Scientist: The target is a DUF1488 domain-containing protein from Phenylobacterium: MRTFTCFTTDQRYGVPTLSFILAADEERAREIARRELLSAREHTGIELHENGRCIFTEKRSFAS

The starting binder is a nanobody, numbered sequentially along its chain: EVQLVESGGGLVQPGGSLTLSCAASGFTFSSRAMAWYRQAPGKKRELVAGISTGGVPAYMDSVKGRFTISRDNAKNSVYLQMNSLRAEDTAVYYCATSYTDGNYIGPYGEILWGQGTLVTVSS

Computed backbone of the complex, before any changes:
Amino acid sequence: MRTFTCFTTDQRYGVPTLSFILAADEERAREIARRELLSAREHTGIELHENGRCIFTEKRSFAS
Amino acid sequence: EVQLVESGGGLVQPGGSLTLSCAASGFTFSSRAMAWYRQAPGKKRELVAGISTGGVPAYMDSVKGRFTISRDNAKNSVYLQMNSLRAEDTAVYYCATSYTDGNYIGPYGEILWGQGTLVTVSS
């Protein structure tokens, strides 16, 4: 199991939120991070990091 | 009932070091991720570093290699070791966590903040 870090931007606040993702691989971590992005309509983007390095980003192009 | 109490702030010269501490009470410390945020005068509060329930750290790019976050679950404390301090590190530093147990800080409006401790890096 690997630990990933997900930084989530939220249009309501000027500070990102943070979650730690435990997943077997990057593909699973991306799935979990995307669910975080979509879990609230106010979320505008995520950055997924592993070992201090950004490995994936996604921004919401359309508000739900 | 929930309290986060920061300490260790002060005046330091550029290139110097400081260790910030945050004593937590009123919740199960080992079941929550912890973070440090900071707010410089006239700026938005920003994330500095976070640490998972299992002790895995995360850092913003501006502090990587200079700051180290750690936690001691037996003492209900989280620490921020700040080395190679620069003038731009001057800010009020806040210890933070969420209202509920979990490996996250947030959602917005549900972040618990301490009172802050001032760090001044003077040239």

Colleague: All structures and effects on binding here are computed, not measured.

Scientist: The first step is G109Y in the binder's CDR3, where glycine only grazes target Y13. Suppose this swap is introduced. What happens to binding?

Colleague: It is predicted to improve, so the variant becomes the parent sequence. Y109 rests against target T17. Binder P107 picks up target Y13 and V15, and binder A58 reaches target L18, while binder Y108 leaves Y13. A side chain here may help settle the loop against the target.

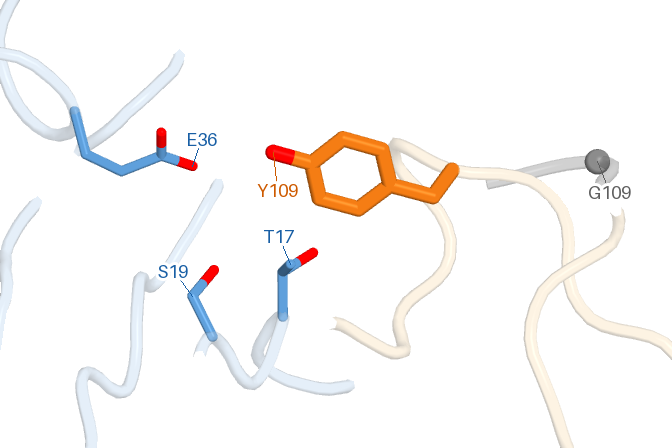
G109Y near target T17, S19 and E36, with the old binder overlaid on the new pose, the old side chain gray, the new one orange and target residues blue. In every panel, a dashed line is a polar contact in that particular model; a bond that most other predictions lack is treated as absent in the text.

Scientist: Binder Y104, also in CDR3, lies against target S19. In which direction does Y104L push binding?

Colleague: Downward, in the prediction, so tyrosine stays. Leucine touches target T17 and S19, but binder A58 and P107 lose their new contacts as binder Y108 and Y109 take up target Y13. The shorter side chain may favor a less useful loop arrangement.

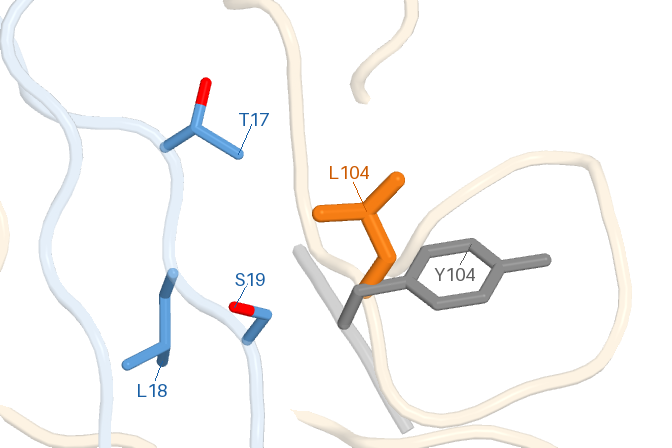
Y104L beside target T17, L18 and S19.

Scientist: P107 in CDR3 sits against target loop residues Y13 and V15. Is it true that P107Y binds more poorly than the parent sequence, or not?

Colleague: Yes, it is expected to, and proline is kept. Tyrosine holds Y13 but not V15. Binder M60 gains target P16, yet binder A58, Y104 and Y109 lose packing along the target's T17 to S19 strand. Proline's rigidity probably helps position its neighbors.

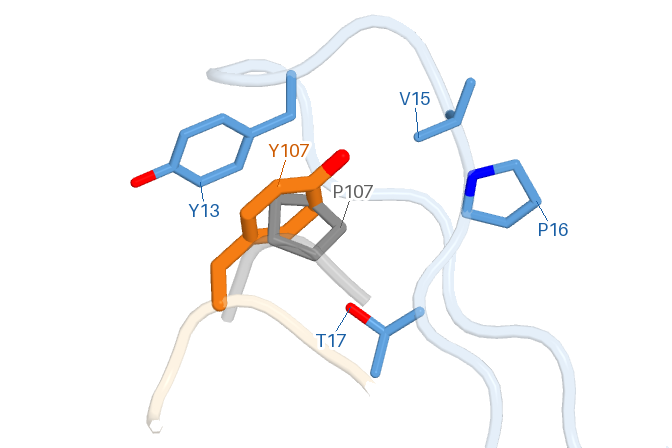
P107Y with target Y13, V15, P16 and T17.

Scientist: CDR3's N103 leans on target F20, and their backbones share a hydrogen bond. True or false: N103R changes binding very little.

Colleague: False; predicted binding deteriorates, so the swap is dropped. The backbone bond survives and binder L47 gains target L18, but arginine does not pack against F20. The compact, neutral asparagine may fit better beside that aromatic residue.

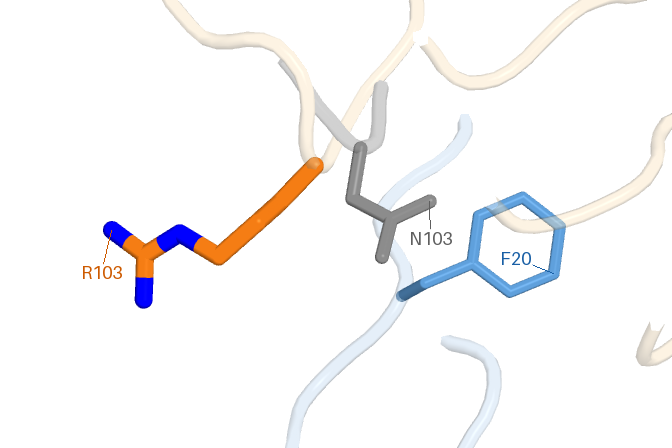
N103R next to target F20.

Scientist: In CDR2, S52 also touches target F20. Is S52N predicted to bind more strongly?

Colleague: No, it appears to bind far more weakly, and serine stays. The binder cannot be placed on the target with confidence, so there are no reliable contacts to explain why.

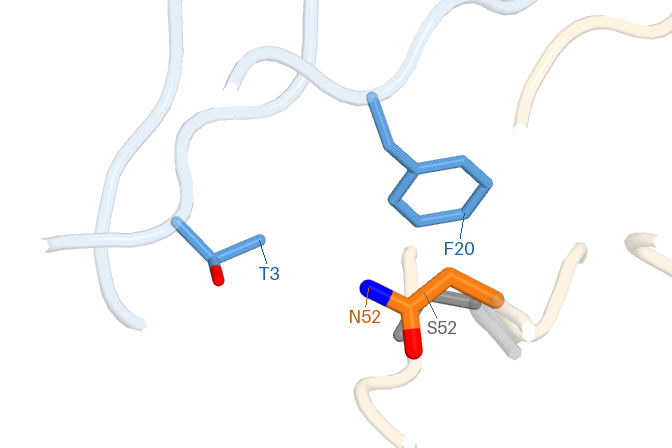
S52N with target T3 and F20.

Scientist: Back to binder Y104, which rests on target S19. What would happen with Y104R?

Colleague: Binding would likely improve, and R104 joins the parent sequence. Arginine keeps S19 and forms a salt bridge with E36 on a target helix. That charge pairing, which neither tyrosine nor leucine offers, seems to outweigh the lost packing of binder A58 on target L18 and binder N103 on target F20.

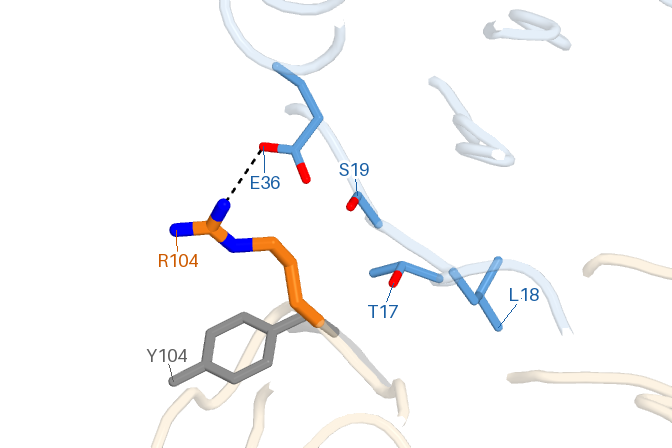
Y104R among target T17, L18, S19 and E36.

Scientist: I51 in CDR2 only brushes target F20. Which way does I51Y move binding?

Colleague: Sharply downward, as modelled, so isoleucine remains. Tyrosine also just brushes F20, and the contacts don't explain the drop. Its bulk might disturb the binder's own packing beneath CDR2.

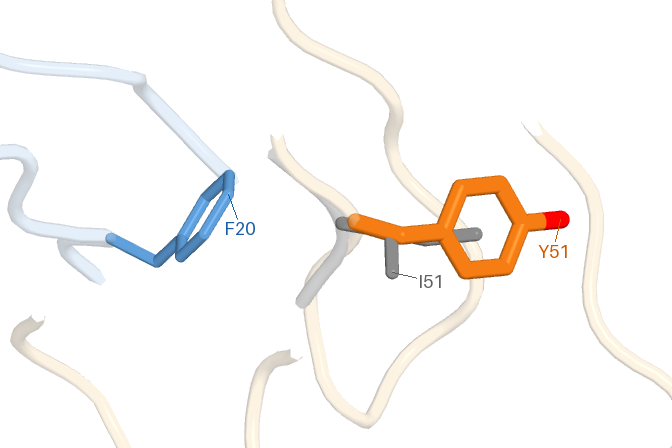
I51Y near target F20.

Scientist: Binder Y109 lies against target T17. Would I be right to think Y109D binds more poorly than the parent sequence?

Colleague: No, it is predicted to bind more strongly, and D109 is carried forward. Aspartate packs against target Y13 and hydrogen-bonds to it. Binder R104 shifts from target S19 to T17, binder N103 and I105 gain packing on target F20 and L18 respectively, and binder P107 releases target V15. A short polar anchor on Y13 may seat CDR3 better along the strand.

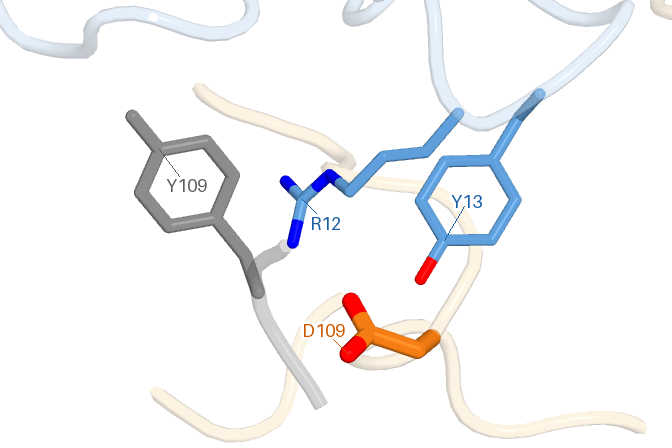
Y109D by target R12 and Y13, with the old binder overlaid on the new pose.

Scientist: Binder P107 now only skims target D10, R12, Y13 and T17. True or false: P107G makes little difference.

Colleague: False; computed binding falls steeply, so proline stays. Glycine skims Y13 and T17. Binder Y108 gains a backbone hydrogen bond to Y13 but loses target V15, binder L47 gains target L18, and binder D109 loses its whole hold on Y13. Proline probably matters by shaping the loop, even with little direct contact.

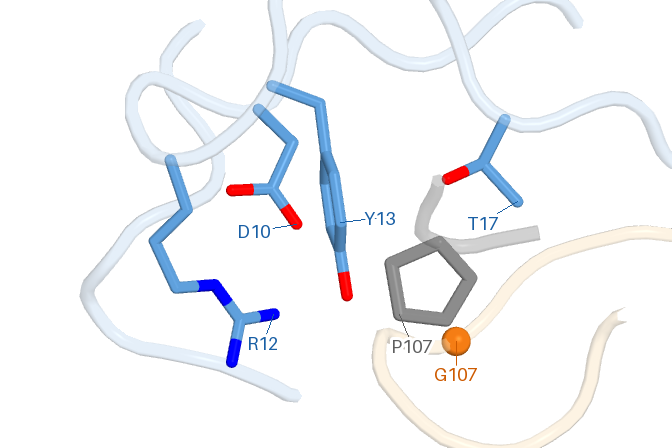
P107G with target D10, R12, Y13 and T17.

Scientist: Binder S52 still touches target F20. In the current parent sequence, is S52N predicted to bind more strongly?

Colleague: No, it again appears far weaker and is set aside. Asparagine does meet F20, but binder A33 loses that residue and binder R104 loses target T17. Even a modestly larger side chain may crowd this spot.

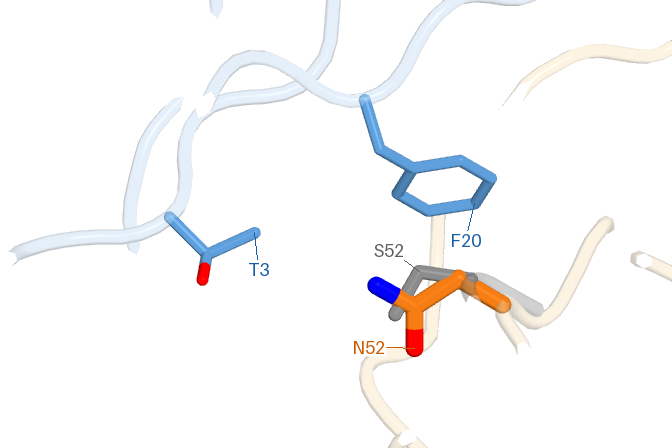
S52N in the updated parent sequence, beside target T3 and F20.

Scientist: G106 in CDR3 makes only glancing contact with target T17. Suppose the next step is G106H. What happens?

Colleague: Binding would probably weaken greatly, so glycine is retained. Histidine packs against T17 and hydrogen-bonds to it, and binder P107 reaches T17 too, but binder Y108 comes off target V15. The loop may need glycine's small size or backbone freedom more than extra contacts.

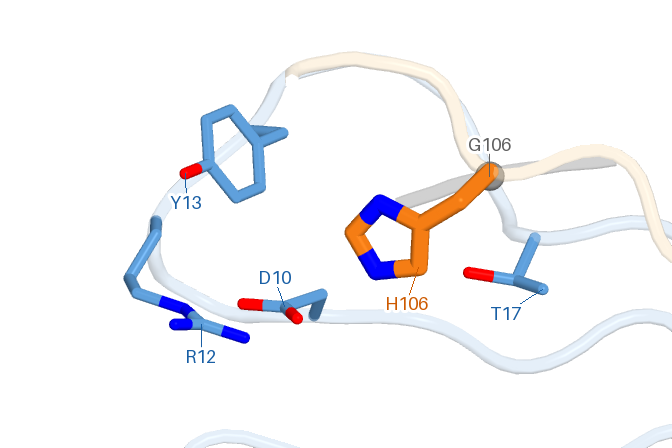
G106H near target D10, R12, Y13 and T17.

Scientist: CDR3's Y108 nestles against target Y13 and V15. In which direction does Y108F push binding?

Colleague: Nowhere much; the prediction stays put, and so does the parent sequence. Phenylalanine keeps both contacts, suggesting that the ring does the work and the hydroxyl is dispensable.

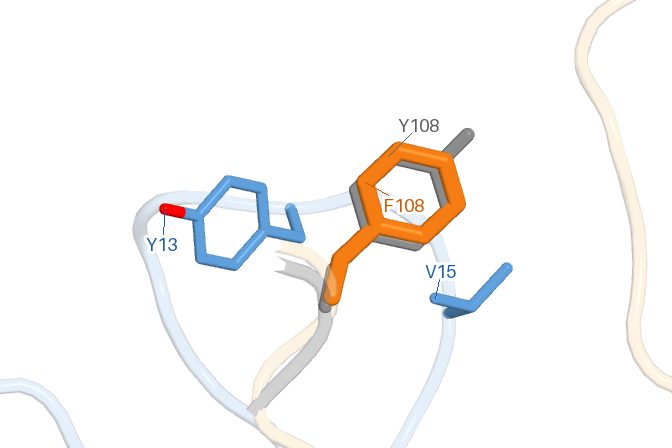
Y108F with target Y13 and V15.

Scientist: Take binder S52 again, against target F20. Is it true that S52W binds more poorly, or not?

Colleague: Yes, far more poorly by prediction, and serine stays. Tryptophan still touches F20, so the contacts give no explanation. Together with asparagine, though, it points to a size limit here.

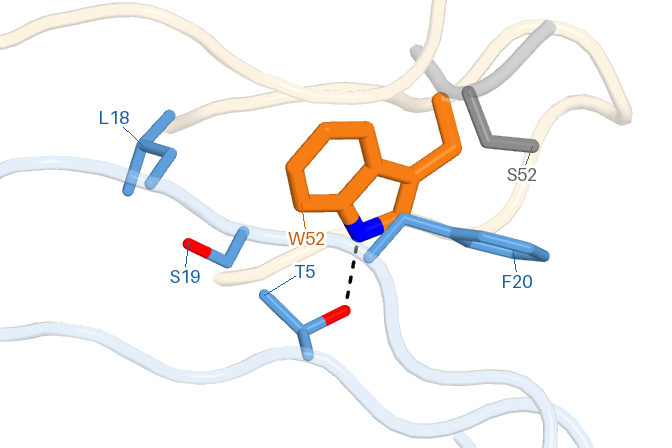
S52W among target T5, L18, S19 and F20.

Scientist: Binder I51 has just its faint contact with target F20. True or false: I51V changes binding very little.

Colleague: True, as computed, and the parent sequence is unchanged. Valine grazes F20 too, and binder I105 loses its packing on target L18 at no evident cost. The position seems to accept a smaller branched aliphatic residue much more readily than tyrosine.

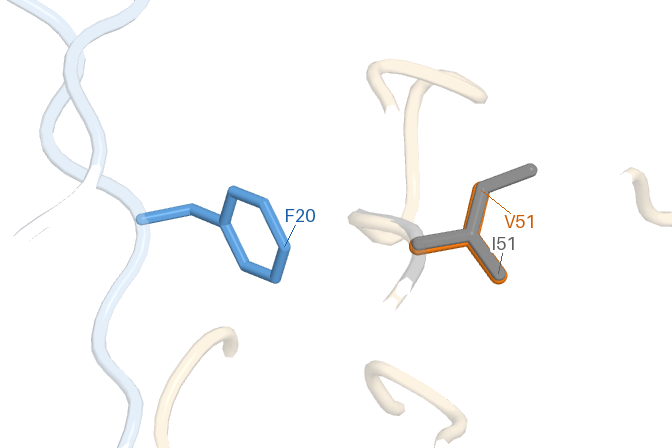
I51V near target F20.

Scientist: Binder G106 scarcely meets target T17. Is G106Q predicted to bind more strongly?

Colleague: No, it appears much weaker, so glycine remains. Glutamine lies against T17, and binder Y108 again loses target V15. Two different side chains bring the same loss, which supports the idea that the loop's shape depends on glycine.

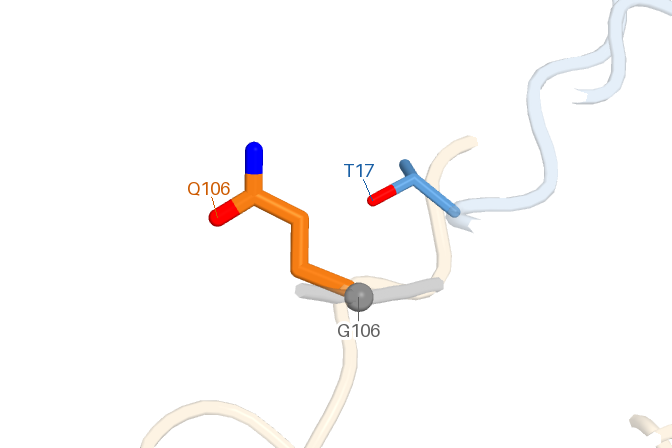
G106Q beside target T17.

Scientist: I105 in CDR3 packs against target L18 and shares a backbone hydrogen bond with it. What would I105F do?

Colleague: It would likely weaken binding a great deal, and it is not kept. Both L18 interactions persist, and binder L47 reaches L18 too. However, binder R104 slips from target T17 to S19, binder Y37 loses target V15, and binder D109 loses its hydrogen bond to target Y13. The larger ring may nudge the surrounding interface out of place.

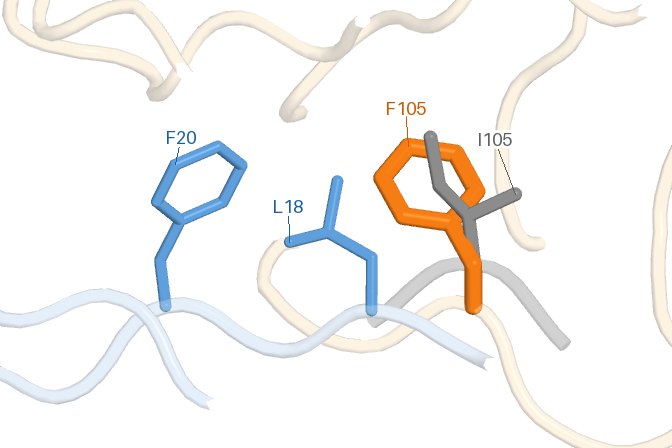
I105F with target L18 and F20.

Scientist: V56 in CDR2 rests on target strand residue T3. Which way does V56L send binding?

Colleague: Downward, in the prediction, so valine stays. Leucine keeps T3 and adds target F20, so no lost contact accounts for it. Perhaps the space around F20 is already well filled.

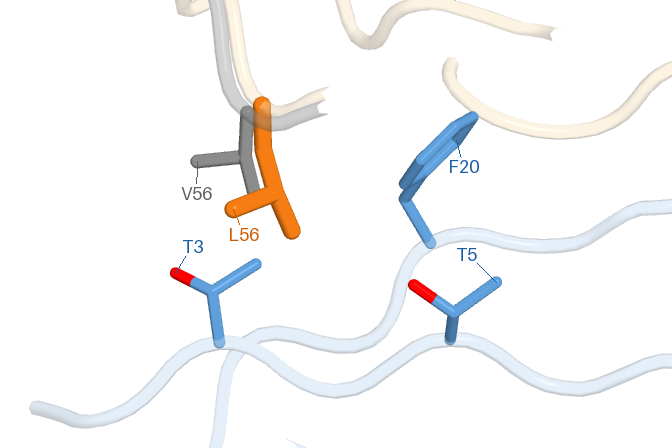
V56L near target T3, T5 and F20.

Scientist: A58 in CDR2 touches target T5 and F20. Would you say A58R binds more poorly than the parent sequence?

Colleague: Yes, it is expected to, and alanine is kept. Arginine retains both contacts and hydrogen-bonds to target T5 and the backbone of target T3, while binder L47 gains target L18. These gains don't explain the decline, but confining a long, charged side chain may cost more than they return.

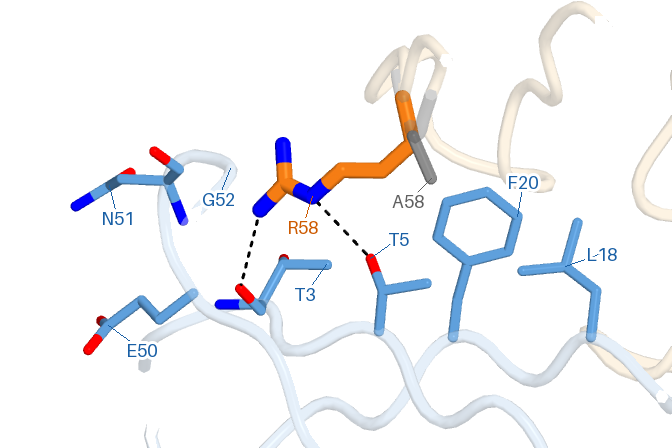
A58R with target residues including T3, T5, L18 and F20.

Scientist: Which design is best overall?

Colleague: The one carrying Y104R and G109D, the latter reached by way of tyrosine: EVQLVESGGGLVQPGGSLTLSCAASGFTFSSRAMAWYRQAPGKKRELVAGISTGGVPAYMDSVKGRFTISRDNAKNSVYLQMNSLRAEDTAVYYCATSYTDGNRIGPYDEILWGQGTLVTVSS

Its predicted binding is far better than the starting binder's, with moderate confidence in the modelled interface.

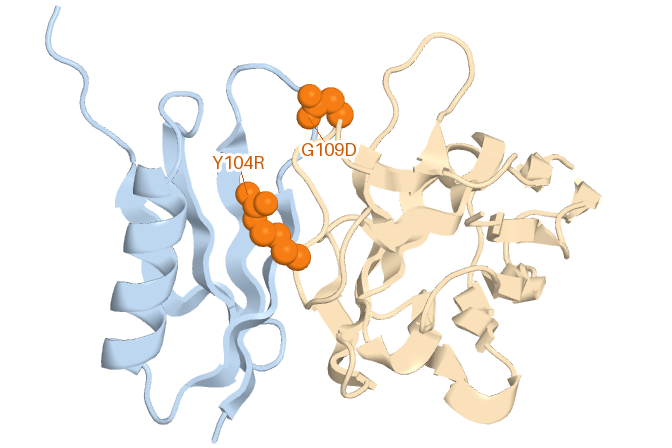
The final complex, with the target pale blue, the binder pale orange and the changed side chains, R104 and D109, as orange spheres.

Scientist: So what does this target want from a binder?

Colleague: The predictions favor a CDR3 that pairs with the target's strand, the backbones of binder N103 and I105 bonding to target F20 and L18. They favor arginine at binder 104 to reach target E36, aspartate at 109 to hydrogen-bond to target Y13, and tyrosine or phenylalanine at 108 against target Y13 and V15. Binder G106 and P107 are best kept, probably for the loop's shape.

Around target F20, T3 and T5, the favored design uses the compact binder residues A33, S52, V56 and A58, with isoleucine or valine at 51. In the framework, Y37 meets target V15, L47 and M60 cover target F7, and K64 bonds to the backbone of target G52, though no swap tests these or A33.

The predictions argue against added bulk at binder 51, 52, 56, 58, 103, 105 and 106, even where the larger side chain makes new contacts.